The target is small ribosomal subunit protein uS15c from Cycas taitungensis.

Target sequence: MPKNSPIRSSLILKERRRSVESQIYHLTDRILRLTHHLELHRRDYSSQRGLWQILGKRKRLLVYLSKRNRPRYEDLIGQLSIRGLKIR

Starting nanobody, numbered sequentially along the chain: EVQLLESGGGEVQPGGSLRLSCAASGFLFGLYTMHWYRQAPGKQREWVSTIDIFGDTDYAESVKGRFTISRDNAKNTLYLQMSSLRAEDTAVYYCAREDFVRLGPFVWGQGTLVTVKP

Computed backbone of the complex, before any changes:
């Protein structure tokens, strides 16, 4: 149950905590947890609003990264297994 | 129990217009990016248009300027307004729900047929 193996990866991301990639990584984890919560608690409107807000923040960061450094953006969306932006 | 039901397809003359609807149920519609795809006979399913939860849209180059995607979150309904239709637009049109957490399978509707007469 406790996770042992990703500690070094987490430390690397923590060491780069100001990076856009690290923020997107953290937001993706929060999105996953909130989505699972809302499958069980569909009328939790506070959490629905929270999820909406962090989806927006992640989108803005993804847009920023995609314009600033396309190779890093492509690498990140691959690592996180998230869909790329369709907005041009 | 997640369901997407397309409607509004039919036969139309070139240059004509149709409005497709997709009624969604069984999930929190307003929290999901939604898409239209289409599949012509003998071809692969291709992306047509996307609308995200904030209302931002994107379109395939082949339909840009002719098609408009929209959503009504109060009615749990996705729309595709099609105008200046061409024979090449003949296809089964599918509504699709995207998983916004990780790459997962889309949820698909059954499709609605649009036929543009030559």
């Amino acid at each position: 149950m406790p996770k042992n193996s990703p500690i070094r990866s987490s430390l690397i991301l923590k060491e780069r905590r100001r990076s856009v990639e690290s923020q997107i990584y953290h937001l993706t984890d929060r999105i996953l947890r909130l989505t699972h919560h809302l499958e069980l608690h569909r009328r939790d409107y506070s959490s629905q609003r929270g999820l909406w807000q962090i989806l927006g923040k992640r989108k803005r960061l993804l847009v920023y990264l995609s314009k600033r450094n396309r190779p890093r953006y492509e690498d990140l969306i691959g690592q996180l297994s998230i869909r790329g932006l369709k907005i041009r | 129990e997640v369901q997407l039901l397309e409607s509004g397809g039919g036969e139309v003359q070139p240059g004509g217009s149709l409005r497709l609807s997709c009624a969604a149920s069984g999930f929190l519609f307003g929290l999901y990016t939604m898409h239209w795809y289409r599949q012509a006979p003998g071809k692969q399913r291709e992306w047509v248009s996307t609308i995200d939860i904030f209302g931002d849209t994107d379109y395939a180059e082949s339909v840009k300027g002719r098609f408009t995607i929209s959503r009504d979150n109060a009615k749990n309904t996705l729309y595709l307004q099609m105008s200046s239709l061409r024979a090449e637009d003949t296809a089964v049109y599918y509504c699709a729900r995207e998983d916004f957490v990780r790459l997962g399978p889309f949820v698909w509707g059954q499709g609605t047929l649009v036929t543009v007469k030559p």

No experiment stands behind the structures or binding outcomes described here; all are computed predictions.

## Round 1: Asp56 to Ser

Once Asp56 to Ser is introduced, the nanobody is predicted to be a far weaker binder. In the starting design, this CDR2 aspartate forms a salt bridge with the target's Lys59, whereas the serine variant cannot be placed reliably on the target. Serine is polar but uncharged, which suggests that the negative charge matters. The starting design remains the running best.

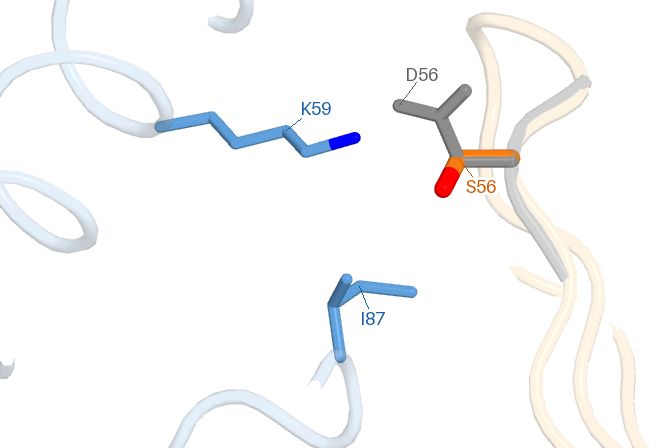
Asp56 to Ser laid onto the earlier pose, with the old side chain gray, the new one orange, and target residues Lys59 and Ile87 blue. Dashes in these pictures mark polar contacts in a single prediction; the text counts only contacts that most of the models share.

## Round 2: Phe100 to Leu

With Phe100 to Leu in place, the target is predicted to be engaged better than by the running best. The CDR3 phenylalanine lies against the target's Ile31, Thr35 and Leu55. Of these, leucine touches only Leu55, but the backbone hydrogen bond to target Arg58 survives, and the binder's Arg102 now meets target Ser81. A smaller side chain may let the loop settle more comfortably. Leu100 is carried forward.

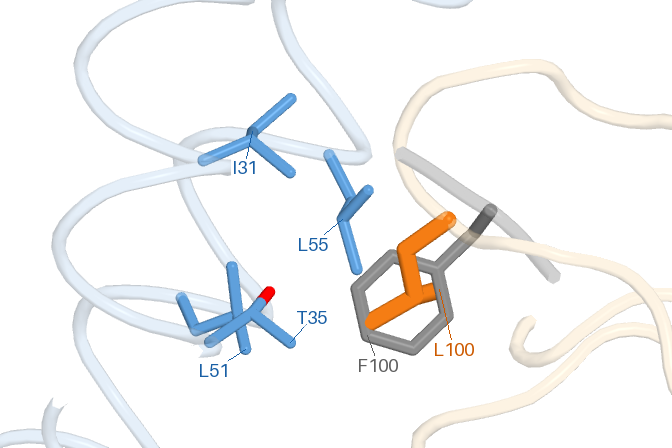
Phe100 to Leu, with target residues Ile31, Thr35, Leu51 and Leu55.

## Round 3: Phe54 to Met

Phe54 to Met, when placed in the running best, shifts predicted binding very unfavorably. The CDR2 ring covers a stretch of target helix comprising Trp52, Leu55, Gly56 and Lys59, and with methionine no trustworthy binding mode emerges. Glycine leaves room on a helix for a flat ring, which a flexible chain probably fills poorly. Phe54 stays.

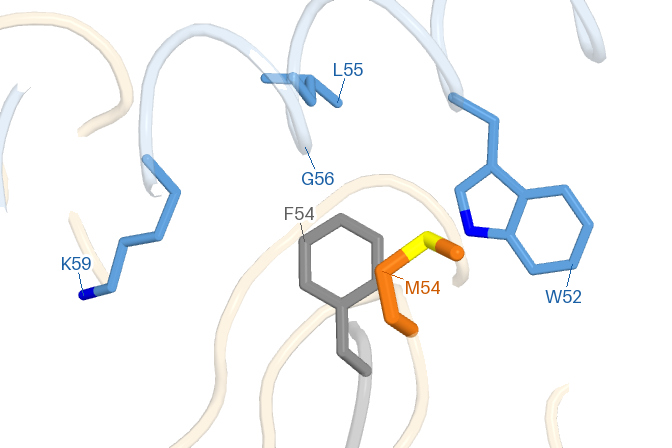
Phe54 to Met, with target residues Trp52, Leu55, Gly56 and Lys59.

## Round 4: Glu98 to Trp

Once Glu98 to Trp is introduced, modelled binding is neither appreciably tighter nor weaker. This CDR3 position trades a salt bridge with target Arg83 for packing against target Ile87, and the nanobody shifts. Its Val101 gains contact with target Arg58, while Leu100 loses its hold on target Leu55 and Arg58, and Arg102 leaves target Ser81. Gains and losses seem to cancel, and Glu98 is retained.

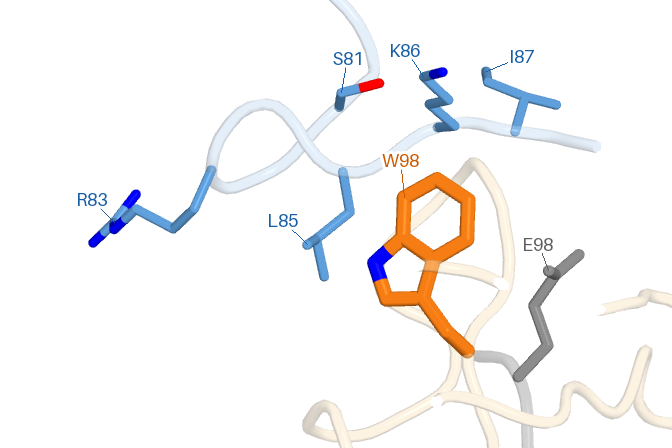
Glu98 to Trp, with target residues including Arg83 and Ile87.

## Round 5: Arg102 to Pro

With Arg102 to Pro in place, predicted engagement is probably worse than for the running best. Arginine rests against target Ser81; proline instead meets target Ile77 and Leu80 in a shifted pose. The binder's Leu31 and Leu100 gain contacts, while its Leu28 and Phe54 lose some. Proline may constrain CDR3 awkwardly, though so broad a rearrangement obscures the cause. Arg102 stays.

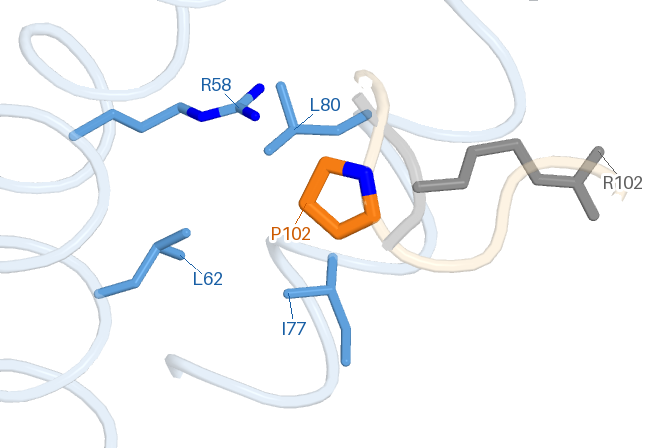
Arg102 to Pro, the old binder laid onto the new pose, with target residues Arg58, Leu62, Ile77 and Leu80.

## Round 6: Leu100 to Trp

Placing Leu100 to Trp in the running best shifts computed binding unfavorably. Tryptophan keeps both the contact with target Leu55 and the backbone hydrogen bond to target Arg58, but the binder's Arg102 parts from target Ser81. That contact is also absent with Phe100, so aromatic bulk here may disturb the neighboring loop. Leu100 stays.

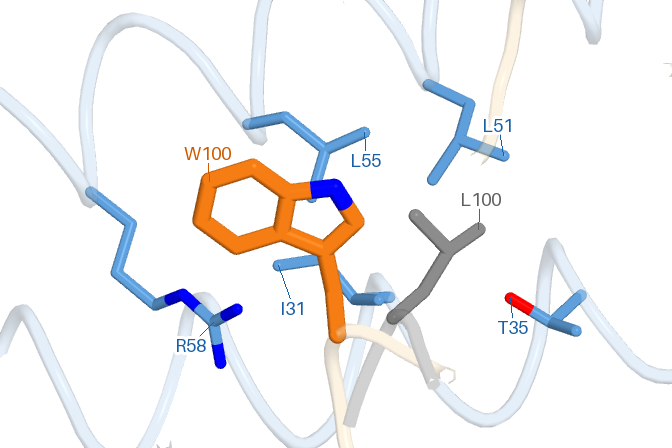
Leu100 to Trp, with target residues including Leu55 and Arg58.

## Round 7: Phe54 to Tyr

Once Phe54 to Tyr is introduced, the nanobody is expected to bind far more weakly. Phenylalanine's fit against target Trp52, Leu55, Gly56 and Lys59 gives way to a complex too uncertain to interpret. The only addition is a hydroxyl, which may be hard to accommodate or costly to bury. Taken with methionine, this points to a need for both ring shape and nonpolar character. Phe54 is kept.

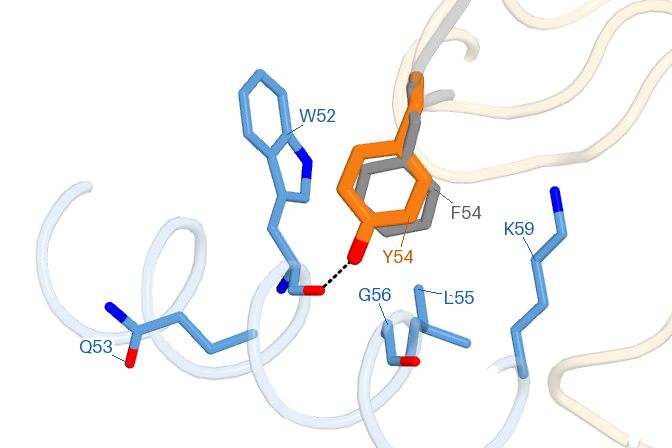
Phe54 to Tyr, with target residues Trp52, Gln53, Leu55, Gly56 and Lys59.

## Round 8: Ile53 to Val

With Ile53 to Val in place, the target is engaged less well in the prediction than by the running best. This CDR2 isoleucine presses against target Trp52 and Leu55, which valine, one carbon smaller, only grazes. The binder's Leu31 also loses contact with that tryptophan. The hydrophobic patch appears to need isoleucine's reach, and Ile53 stays.

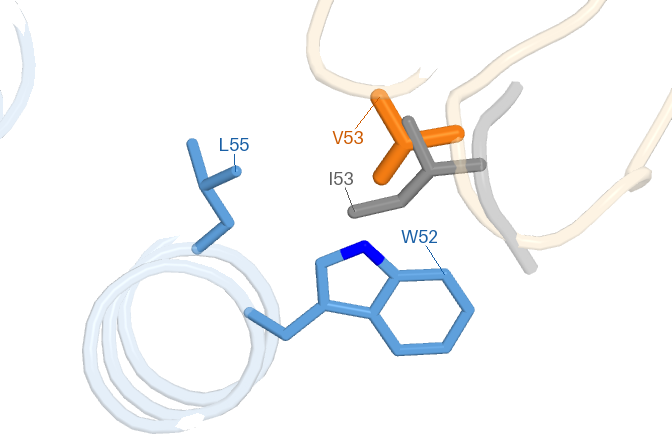
Ile53 to Val, with target residues Trp52 and Leu55.

## Round 9: His35 to Ala

His35 to Ala, when placed in the running best, leaves predicted binding about where it was. Neither side chain makes a persistent target contact from this position at the end of CDR1, which plausibly explains the tolerance. The replacement is not carried forward.

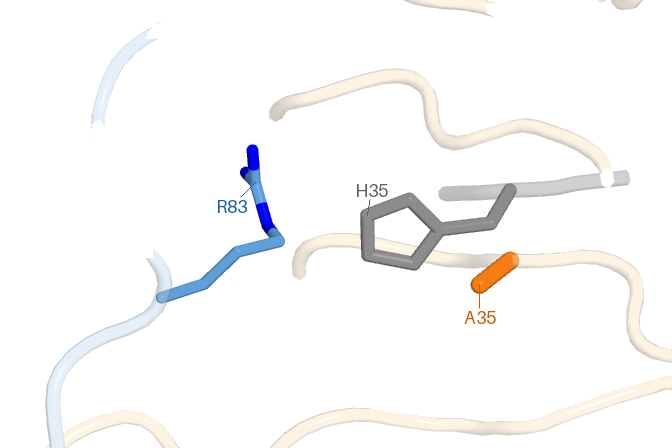
His35 to Ala, with target residue Arg83.

## Round 10: Leu103 to Pro

Once Leu103 to Pro is introduced, the modelled nanobody becomes a weaker binder. Leucine in CDR3 lies against target Arg58 and Ile82, whereas proline meets only Ser81. The binder's Leu31 and Leu100 pick up target Leu51 and Thr35, respectively, apparently without compensating. Proline has less reach and no backbone NH, and either could hurt beside this target loop. Leu103 stays.

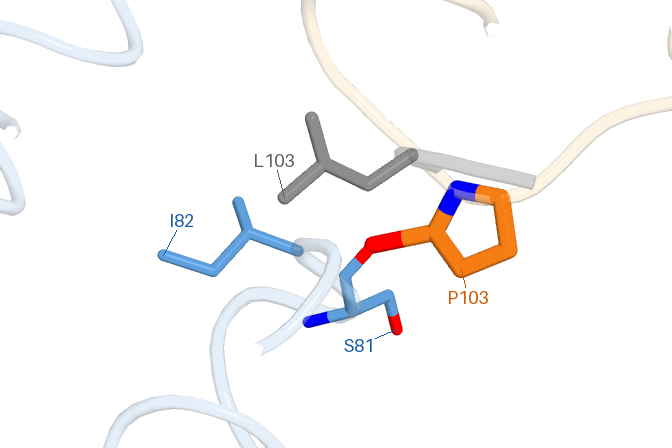
Leu103 to Pro, the old binder laid onto the new pose, with target residues Ser81 and Ile82.

## Round 11: Asp56 to Ser

With Asp56 to Ser in place, now alongside Leu100, predicted engagement is far worse than for the running best. The carboxylate that pairs with target Lys59 is gone, and again no dependable pose is found. The improvement in CDR3 evidently cannot stand in for this salt bridge, and Asp56 is retained.

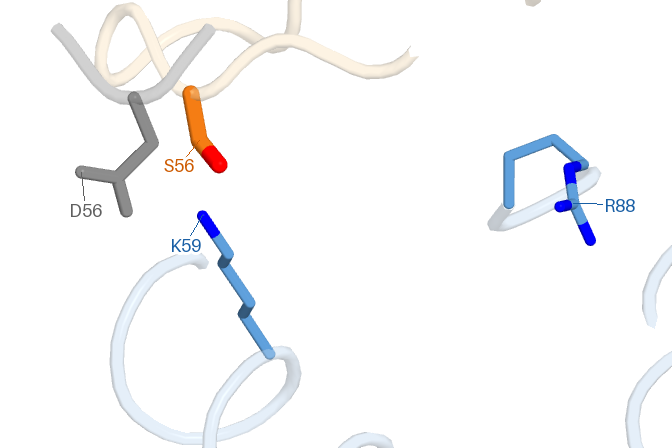
Asp56 to Ser, with target residues Lys59 and Arg88.

## Round 12: Asp52 to Lys

Putting Asp52 to Lys into the running best shifts computed binding sharply for the worse. Asp52 is the second CDR2 aspartate paired with target Lys59, and the lysine variant has no well-defined placement. Reversing the charge removes a salt bridge and probably adds repulsion from this basic surface. Asp52 stays.

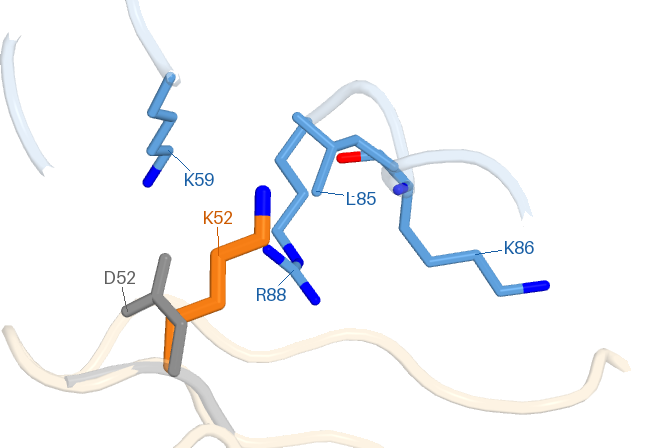
Asp52 to Lys laid onto the earlier pose, with target residues Lys59, Leu85, Lys86 and Arg88.

## Round 13: Arg102 to Ile

Once Arg102 to Ile is introduced, the nanobody is predicted to bind more weakly. Arginine touches target Ser81, while isoleucine finds no lasting partner despite the hydrophobic target residues nearby. A short, branched side chain may lack the reach or flexibility this position needs. Arg102 is kept.

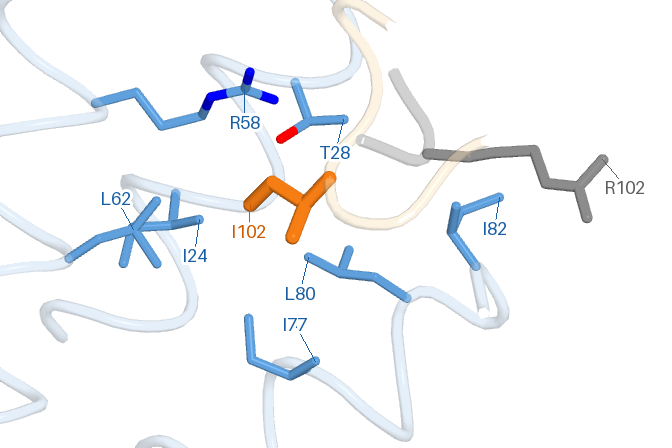
Arg102 to Ile, with target residues including Leu62, Ile77, Leu80 and Ile82.

## Round 14: Gly30 to His

With Gly30 to His in place, modelled engagement is better than for the running best. Glycine makes no consistent contact from this spot in CDR1, but histidine forms a hydrogen bond with target Gln48. Imidazole and glutamine's amide can each donate or accept such a bond, and the added pairing is the likely source of the gain. His30 joins Leu100 in the running best.

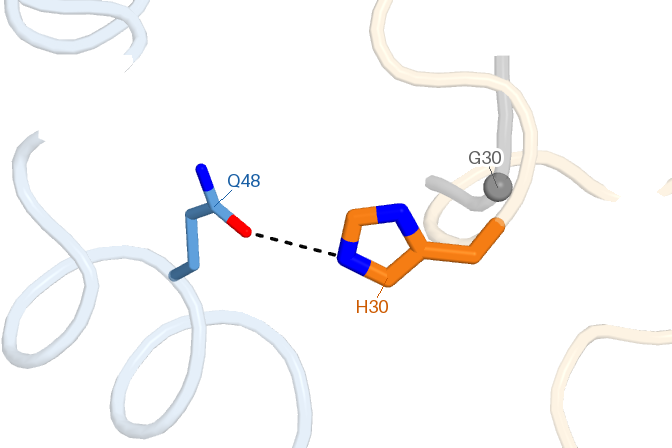
Gly30 to His, with target residue Gln48.

## Round 15: Phe27 to Trp

Phe27 to Trp, when placed in the running best, shifts predicted binding unfavorably. The CDR1 phenylalanine just brushes target Arg42, whereas tryptophan lies against Leu38, Glu39 and Arg42. The binder's Val101 also gains a backbone hydrogen bond to target Arg58, while its Leu31 loses target Gln48. These changes, mostly gains, do not readily explain the result. Phe27 stays.

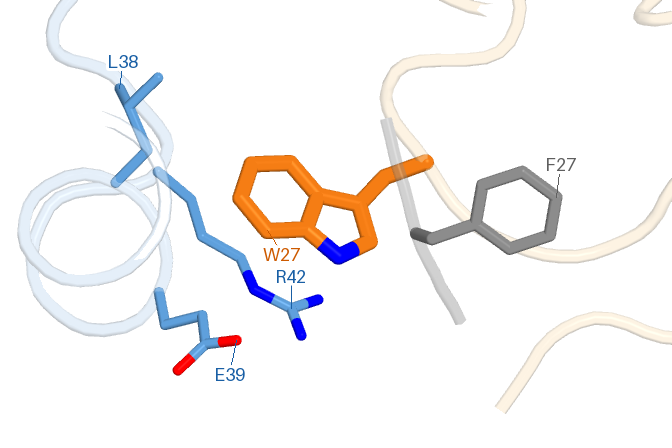
Phe27 to Trp, with target residues Leu38, Glu39 and Arg42.

## Round 16: Val101 to Trp

Once Val101 to Trp is introduced, expected binding weakens. Valine touches target Leu32; tryptophan adds Thr35, and the binder's Glu98 gains a salt bridge to target Arg83. However, neighboring Leu100 loses both its packing against target Leu55 and its backbone hydrogen bond to target Arg58. The large ring seems to lever CDR3 away from more valuable contacts. Val101 is retained.

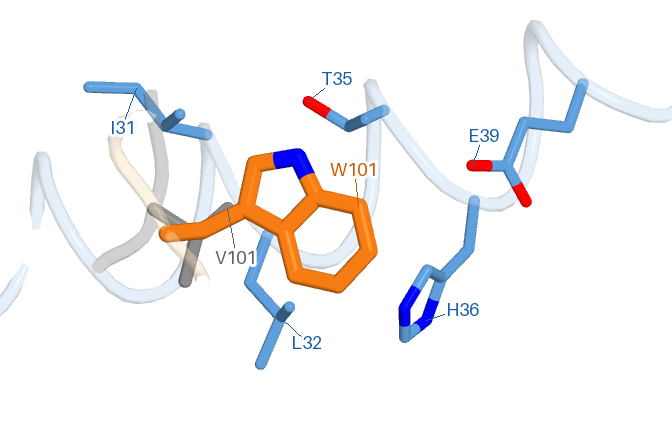
Val101 to Trp, with target residues including Ile31, Leu32 and Thr35.

## Round 17: Pro105 to Asn

With Pro105 to Asn in place, the target is predicted to be engaged better than by the running best. Proline has no stable target contact, asparagine only skims target Ser81, and the binder's Phe54 loses contact with target Leu55. The contacts do not account for the gain, though releasing proline's backbone constraint might help CDR3 fit. Asn105 is carried forward.

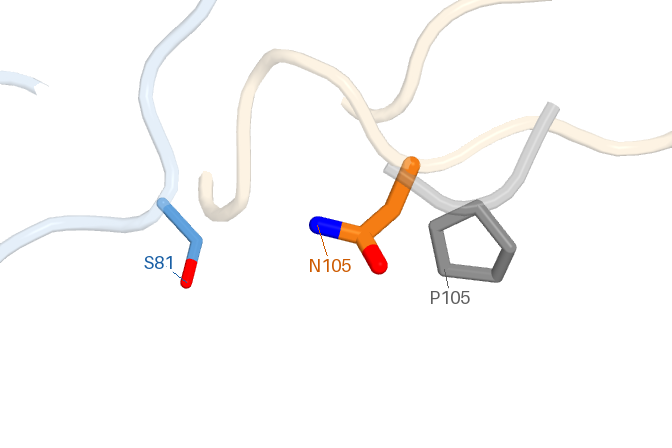
Pro105 to Asn, with target residue Ser81.

## Round 18: Arg102 to Lys

Arg102 to Lys, when placed in the running best, leaves computed binding essentially unchanged. Arginine now makes only glancing contact with target Leu80 and Ser81, and lysine rests against Ile82 instead. Set beside isoleucine and proline, this suggests that length, flexibility or positive charge matters more than any particular contact. Arg102 stays.

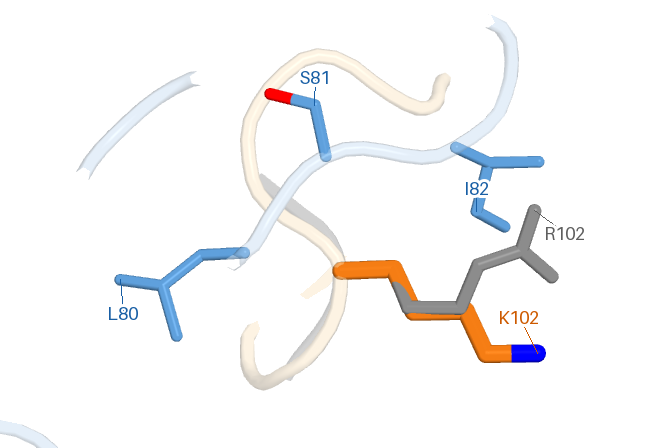
Arg102 to Lys, with target residues Leu80, Ser81 and Ile82.

## What the target wants

The best design overall carries Phe100 to Leu, Gly30 to His and Pro105 to Asn. It is predicted to bind far better than the start, through a confidently modelled interface.

Final sequence: EVQLLESGGGEVQPGGSLRLSCAASGFLFHLYTMHWYRQAPGKQREWVSTIDIFGDTDYAESVKGRFTISRDNAKNTLYLQMSSLRAEDTAVYYCAREDLVRLGNFVWGQGTLVTVKP

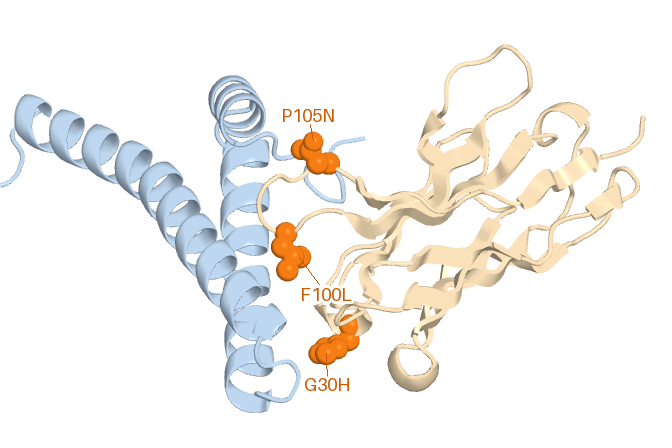
The final complex, with the target pale blue, the binder pale orange, and the side chains of His30, Leu100 and Asn105 as orange spheres.

The predictions are most demanding in CDR2. They favor aspartates at binder positions 52 and 56, both paired with target Lys59, a phenylalanine at 54 over target Trp52 and Gly56, and an isoleucine at 53 reaching target Trp52 and Leu55.

In CDR1, they favor histidine at 30 as a hydrogen-bond partner for target Gln48. The binder's Leu28 and Leu31 extend the packing across target Leu38, Leu51 and Trp52, the backbone of its Gly26 bonds to target Arg42, and framework Trp47 meets target Arg88, although none of these four is varied.

In CDR3, they favor moderate aliphatic side chains: Leu100 on target Leu55, Val101 on target Ile31 and Leu32, and Leu103 on target Arg58, Ile82 and Arg83. Backbone hydrogen bonds tie Leu100 to target Arg58, and Leu103 to target Ser81 and Arg83. Position 102 suits a long, basic residue, and 105 does better with asparagine than proline.

The predictions argue against removing or reversing the CDR2 charges, altering the Phe54 ring, shortening Ile53, putting tryptophan at 27, 100 or 101, and placing proline at 103 or, probably, 102. Extra contact from a larger side chain does not by itself improve predicted binding to this target.